Interviewer: The target is a DUF4157 domain-containing protein from Bacteroidota: MIIVCQKPLKKLKINGIALFPFIFVRKPEDKENNVLINHEKIHLRQQLELLIIFFYIFYVIEYYYHFFRLKNAYLAYRSISFEKEAYAMEDDINYLKNRKLWNFRKYLSDKMS

The starting binder is a nanobody, numbered sequentially along its chain: QVQLVESGGGLVQAGGSLRLSCAASGFPSSNYDMAWFRRAPGKEREFVAYIFGGVDFTEYTDSVKGRFTISRDHAKNTVSLQMNSLRPEDTAVYYCAKSYSPYTEEPAYWGQGTRVTVSA

This is the structural model for those sequences.
Amino acid sequence: MIIVCQKPLKKLKINGIALFPFIFVRKPEDKENNVLINHEKIHLRQQLELLIIFFYIFYVIEYYYHFFRLKNAYLAYRSISFEKEAYAMEDDINYLKNRKLWNFRKYLSDKMS
Amino acid sequence: QVQLVESGGGLVQAGGSLRLSCAASGFPSSNYDMAWFRRAPGKEREFVAYIFGGVDFTEYTDSVKGRFTISRDHAKNTVSLQMNSLRPEDTAVYYCAKSYSPYTEEPAYWGQGTRVTVSA
């Protein structure tokens, strides 16, 4: 279910967020943004496969690990394995049909070569 | 279909400048992350520069900071790499890539590459 929450999301400076079982978007027209919606659907799958609560625990742990390492909030956010999976696959509308359980694990590595 | 086409490579003397360009087409969104990688002869590909989609934020490998500038032209759907103060060690094939993180080894899509040679 997709819910429009303009004021809260504007304050957070984000266009969408997934809180199982809901997707919240900033603007009514964002409901038709297939890339944004697919990105958030990937997060719903991550939340479900980790029984919701473990998703948030790992998310926070990864965020602060990267934040203290990189000293930059945006880079920390973009380094979280869940976010890397979502950004990597958001353009593929069929990704969730064939997604294997716990595929976020492929994105735990930060190698640059 | 997705296409990435690099251009602007060539031969340049050390201390010179060169501007690479990457034309992108076939993506569902125009607000995607783009990166430049390079492969020197006999070496593995290495990250050079990154520009995030949707925000004005860029990242560079340490060896090119202050010399290279990545930029995006939304109207032409192109990403450019301005390379100044070039050194012989910058000699490589430079690849444009659609990416999702500055720290990934495997971007989703690659161009064919453009060769840059920096002579002493």

Structures and binding changes alike come from a computational model, not from measurement.

Is mutating binder Ser101 to Glu likely to harm binding?

Designer: Yes, it is predicted to be harmful, so Ser stays. Ser101, in CDR3, rests against target Lys84. Glu might seem a natural partner for lysine, but the variant has no reliable placement, perhaps because the longer side chain lacks room.

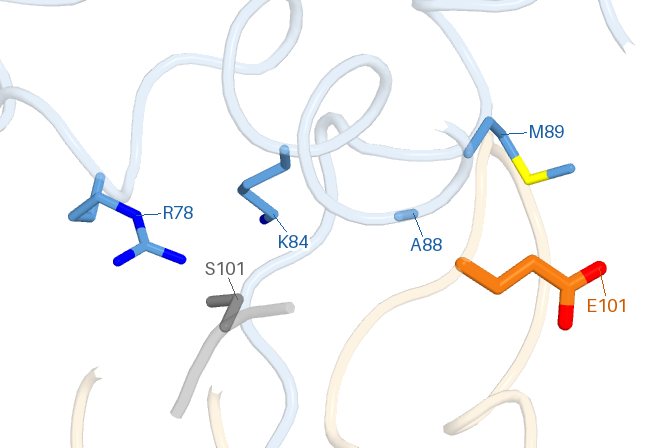
Binder Ser101 to Glu is overlaid on the earlier pose near target Lys84, with the old side chain gray, the new orange and target residues blue. Throughout, dashed lines are the polar contacts of just the one model drawn; only those that persist from model to model count as bonds in the text.

Interviewer: Does the version with Phe57 to Lys and Ala108 to Leu beat the running best?

Designer: Yes, it is the better predicted binder, and both mutations carry forward. In CDR2, position 57 trades target Asn72 and Leu75 for Tyr74. In CDR3, Leu108 grazes target Ala88, where Ala had no steady contact. Binder Tyr32 and Glu59 gain hydrogen bonds to target Asp91 and Asn72 respectively, while binder Pro28 leaves Asp91. Neither mutation can be credited alone.

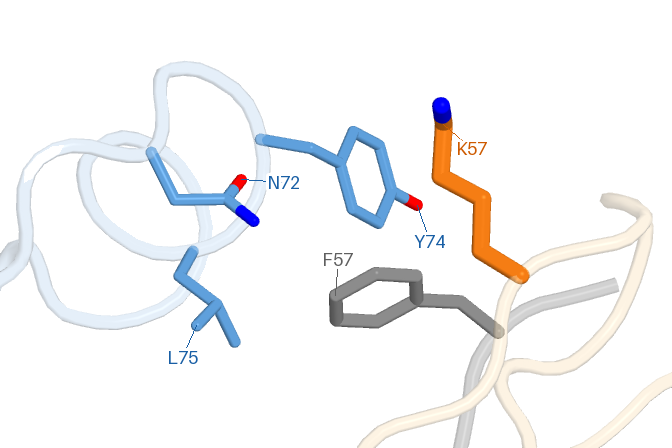
Binder Phe57 to Lys is shown with target Asn72, Tyr74 and Leu75.

Interviewer: Will Ser101 to Arg let the binder engage more strongly?

Designer: No, far less strongly in the prediction. Ser's contact with target Lys84 gives way to an uncertain pose. Since both charges fare worse here, size is a plausible problem.

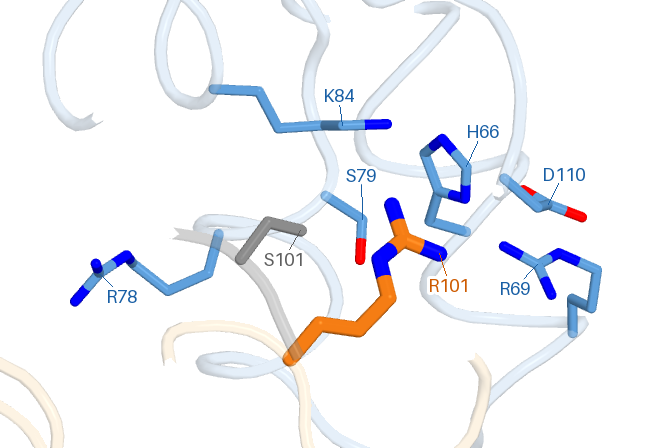
Binder Ser101 to Arg is shown with target Arg78, Lys84 and Asp110.

Interviewer: Are Tyr32 to Arg and Tyr100 to Asp likely to be harmful together?

Designer: Yes, the predicted harm is large, with no trustworthy pose. Tyr32, in CDR1, hydrogen-bonds to target Asp91. Binder Tyr100 lies against target Lys84, Tyr87, Ala88 and Tyr107, and has a backbone hydrogen bond to Arg78. A small acid probably cannot replace that ring, though either mutation could be responsible.

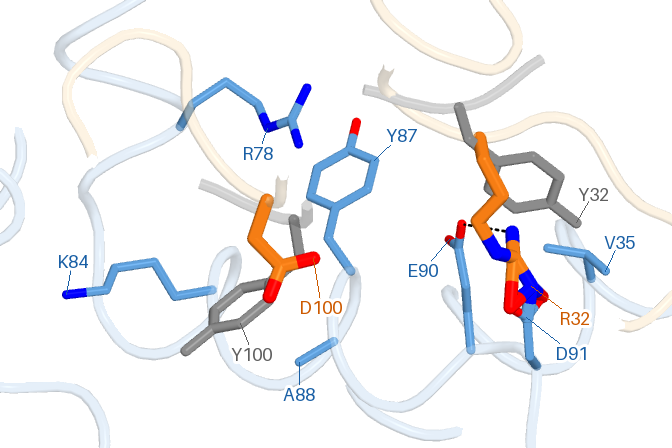
Binder Tyr32 to Arg and Tyr100 to Asp are shown with target Lys84, Tyr87 and Asp91.

Interviewer: Do Glu106 to Tyr and Leu108 to Tyr make a better binder?

Designer: No, a far poorer one is predicted, and its placement is unreliable. In CDR3, Glu106 has no steady partner and Leu108 only brushes target Ala88, so lost contacts explain little. Two bulky rings may disturb the loop.

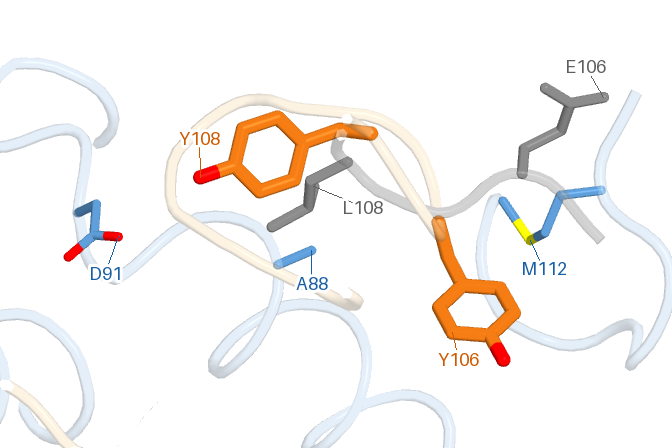
Binder Glu106 to Tyr and Leu108 to Tyr are overlaid on the earlier pose near target Ala88 and Met112.

Interviewer: Will Pro102 to Tyr strengthen engagement?

Designer: No, modelled binding is much weaker, with no convincing pose. Binder Pro102 touches target Leu75, and its rigid ring may also shape CDR3.

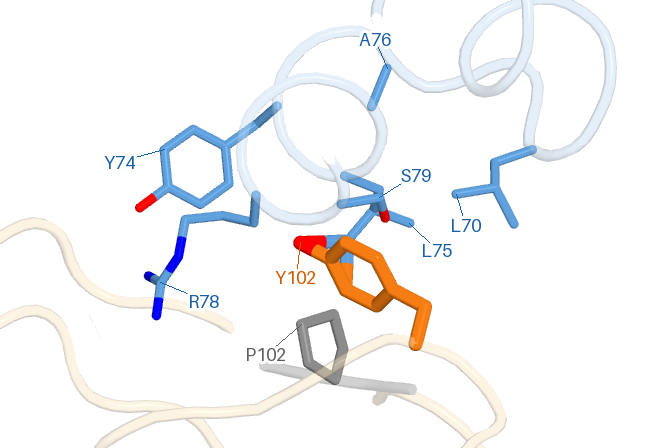
Binder Pro102 to Tyr is shown with target Leu70, Leu75 and Arg78.

Interviewer: Is Glu105 to Gln likely to hurt?

Designer: No, it is predicted to help, and joins the running best. Glu105, in CDR3, leans on target Lys111, whereas neutral Gln has no lasting partner. Binder Glu59 also loses its hydrogen bond to target Asn72, and binder Pro102 its contact with target Leu75. These losses don't explain the gain.

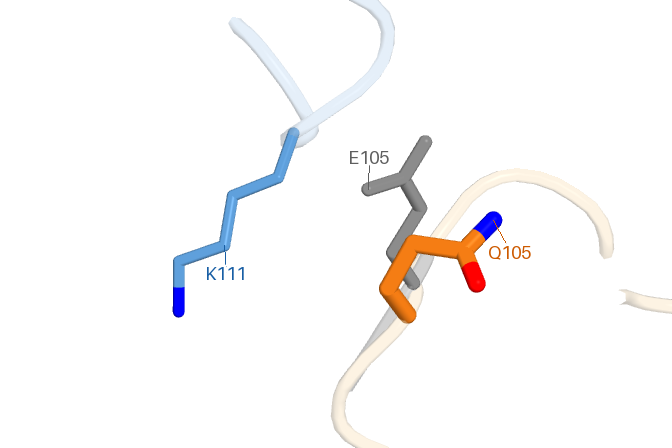
Binder Glu105 to Gln is shown with target Lys111.

Interviewer: Is the version with Pro28 to Ile and Asn31 to Arg better than the running best?

Designer: No, it is a far poorer predicted binder. In the running best, CDR1's Pro28 touches target Asp91 and Asn31 has no steady partner. Neither replacement holds a contact, and losing proline may loosen the loop.

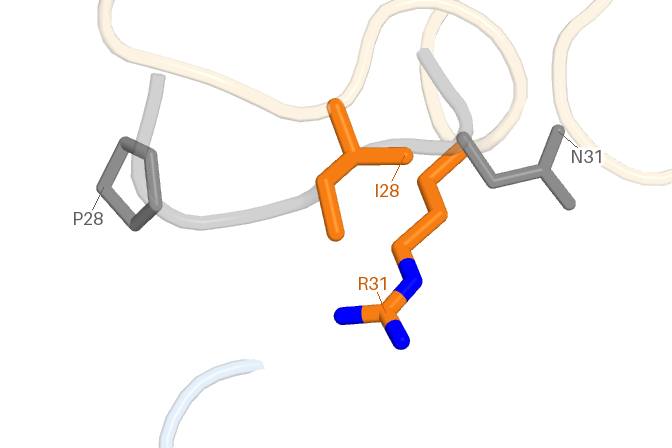
Binder Pro28 to Ile and Asn31 to Arg appear with the old binder overlaid on the new pose and no target residue near enough to draw.

Interviewer: Will Pro28 to Trp with Tyr50 to Asn tighten binding?

Designer: No, computed binding is much weaker and the pose uncertain. This step replaces both the proline beside target Asp91 and a CDR2 ring skimming target Arg78, so the cause is unclear.

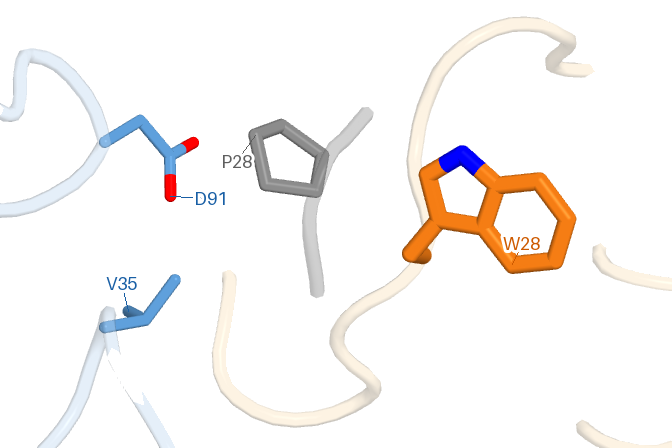
Binder Pro28 to Trp is overlaid on the earlier pose near target Val35 and Asp91.

Interviewer: Are Glu106 to Leu and Leu108 to Ile likely to do harm?

Designer: Yes, a large loss is predicted, with no dependable placement. Binder Leu108 now sits against target Ala88, while binder Glu106 remains unpartnered. Ile's different branching or the missing charge might unsettle CDR3.

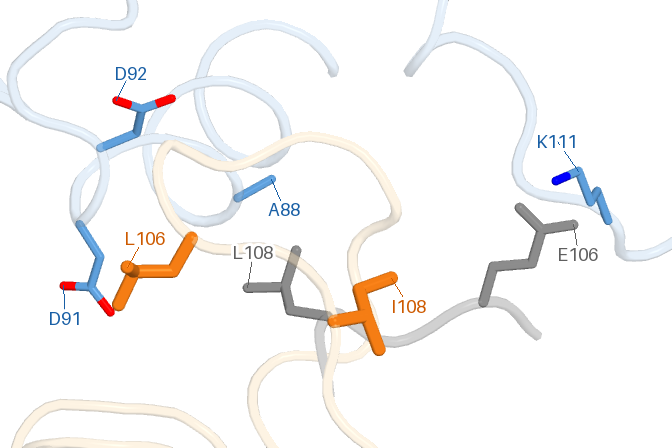
Binder Glu106 to Leu and Leu108 to Ile are overlaid on the earlier pose near target Ala88 and Lys111.

Interviewer: Does Asn31 to Arg alone give a better binder?

Designer: No, a poorer one is predicted, although Arg gains a faint contact with target Asn33. The drop is smaller than when paired with Pro28 to Ile, suggesting that mutation adds its own cost.

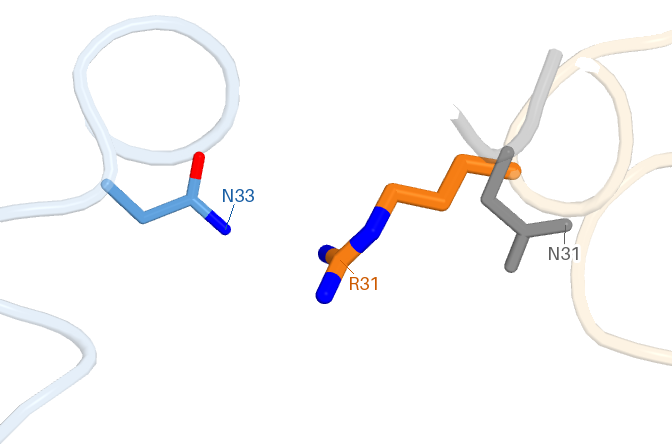
Binder Asn31 to Arg is shown with target Asn33.

Interviewer: Will Glu106 to Asp make the binder hold more strongly?

Designer: No, less strongly in the model. Neither acid steadily touches the target, so contacts offer no explanation. With charge preserved, length may matter to the loop.

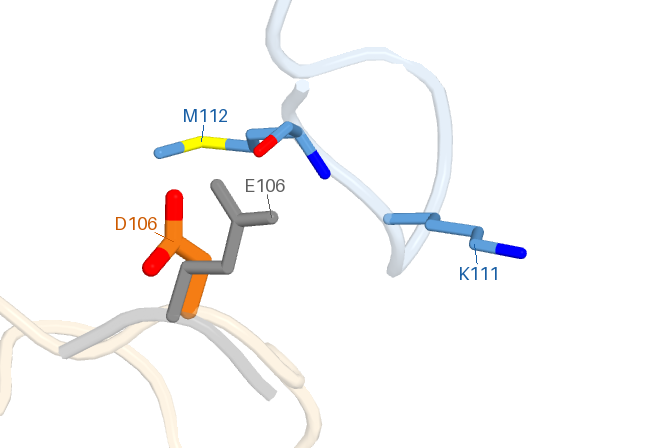
Binder Glu106 to Asp is shown with target Lys111 and Met112.

Interviewer: Is Tyr103 to Leu likely to be harmful?

Designer: Yes, predicted binding falls sharply. Tyr103, in CDR3, meets target Leu70, Asp110 and Met112. Leu keeps those, adding target Ser79 and a backbone hydrogen bond with Met112, while binder Pro102 and Gln105 pick up target Leu75 and Lys111. The contacts don't account for the loss; perhaps a flat aromatic ring fits better.

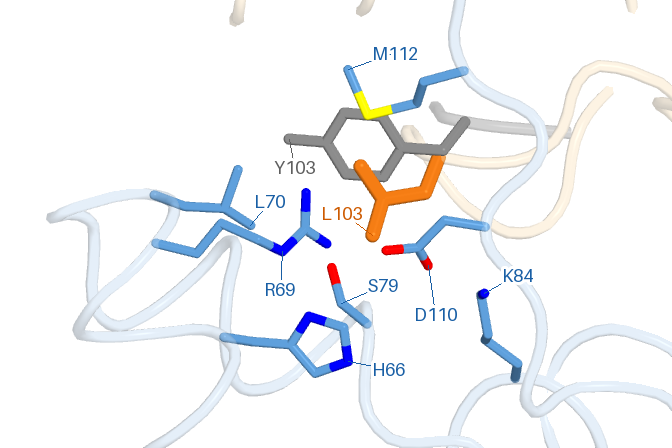
Binder Tyr103 to Leu is shown with target Leu70, Ser79, Asp110 and Met112.

Interviewer: Does Asn31 to Arg with Met34 to Ile beat the running best?

Designer: Yes, it is the better predicted binder, and both are kept. Arg31 lightly touches target Asn15 and Glu90. Binder Pro28 gains target Val35, and binder Ser29 gains hydrogen bonds to target Asp91. Position 34 has no steady target contact before or after, yet Arg31 alone fares worse, so Ile34 may help by repositioning CDR1, at least alongside Arg31.

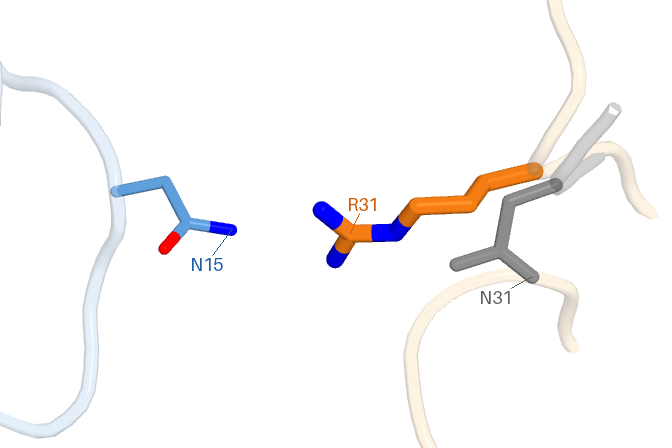
Binder Asn31 to Arg is shown with target Asn15.

Interviewer: Will Lys57 to Leu and Tyr100 to Glu strengthen engagement?

Designer: No, it is expected to be far weaker, and the pose is unresolved. Binder Lys57 lies against target Tyr74, and an acid again replaces the ring beside target Tyr87 and Tyr107. That suggests binder Tyr100 matters, though neither step isolates it.

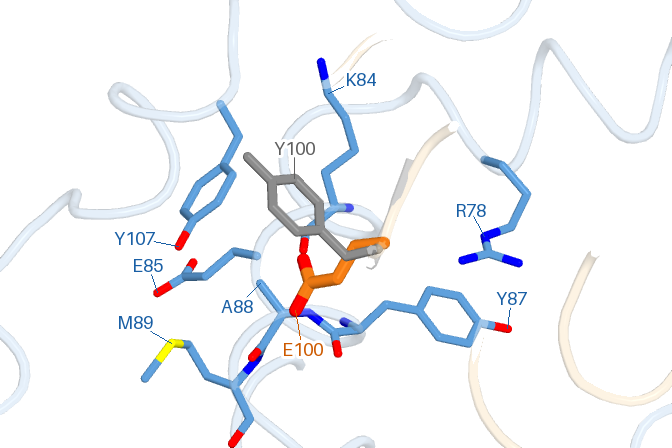
Binder Tyr100 to Glu is overlaid on the earlier pose near target Lys84, Tyr87 and Tyr107.

Interviewer: Is Val55 to Gly likely to hurt binding?

Designer: Yes, it is predicted to hurt. Val55, in CDR2, offers a nonpolar surface to target Tyr74, and Gly loses that contact. The new links from binder Pro28 and Ser29 to target Val35 and Asp91 also disappear, suggesting a wider shift.

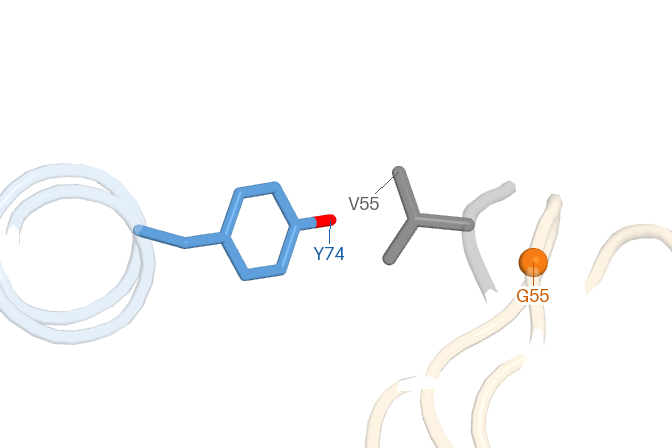
Binder Val55 to Gly is shown with target Tyr74.

Interviewer: Is the version with Asp33 to Gln and Phe52 to Met a better binder?

Designer: No, it is predicted to be far poorer, with no settled pose. Binder Asp33 forms a salt bridge with target Arg78, and binder Phe52 nestles against target Tyr74, Leu75 and Arg78. Removing both charge and ring probably undermines the hold around that arginine.

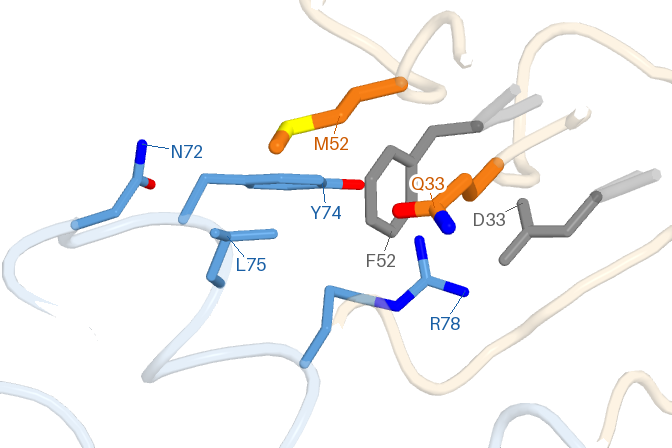
Binder Asp33 to Gln and Phe52 to Met are shown with target Tyr74, Leu75 and Arg78.

Interviewer: Which design is best overall?

Designer: The one carrying Asn31 to Arg, Met34 to Ile, Phe57 to Lys, Glu105 to Gln and Ala108 to Leu. Its interface is confidently modelled, and its predicted binding is far better than the start's: QVQLVESGGGLVQAGGSLRLSCAASGFPSSRYDIAWFRRAPGKEREFVAYIFGGVDKTEYTDSVKGRFTISRDHAKNTVSLQMNSLRPEDTAVYYCAKSYSPYTQEPLYWGQGTRVTVSA

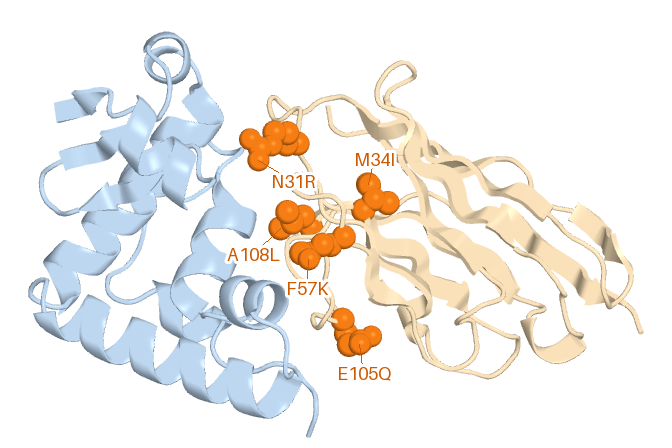
The final complex shows the target pale blue, the binder pale orange and the mutated side chains as orange spheres.

Interviewer: What does this target want from a binder?

Designer: The predictions favor aromatic rings at binder positions 52, 100 and 103, against a largely helical surface. They favor keeping two salt bridges: binder Asp33 to target Arg78, and binder Lys98 to target Asp91, though Lys98 is never varied. Binder Pro28 and Ser29 supply packing and hydrogen bonds around target Val35 and Asp91, binder Val55 and Lys57 cover target Tyr74, and binder Leu108 meets target Ala88.

Away from those contacts, they favor a binder with neutral Gln105, Glu106 retained, and Ile34 accompanying Arg31. They disfavor long charged side chains at 101, Leu at 103, Gly at 55, and the variants that replace Pro28 or Pro102 or put an acid at 100.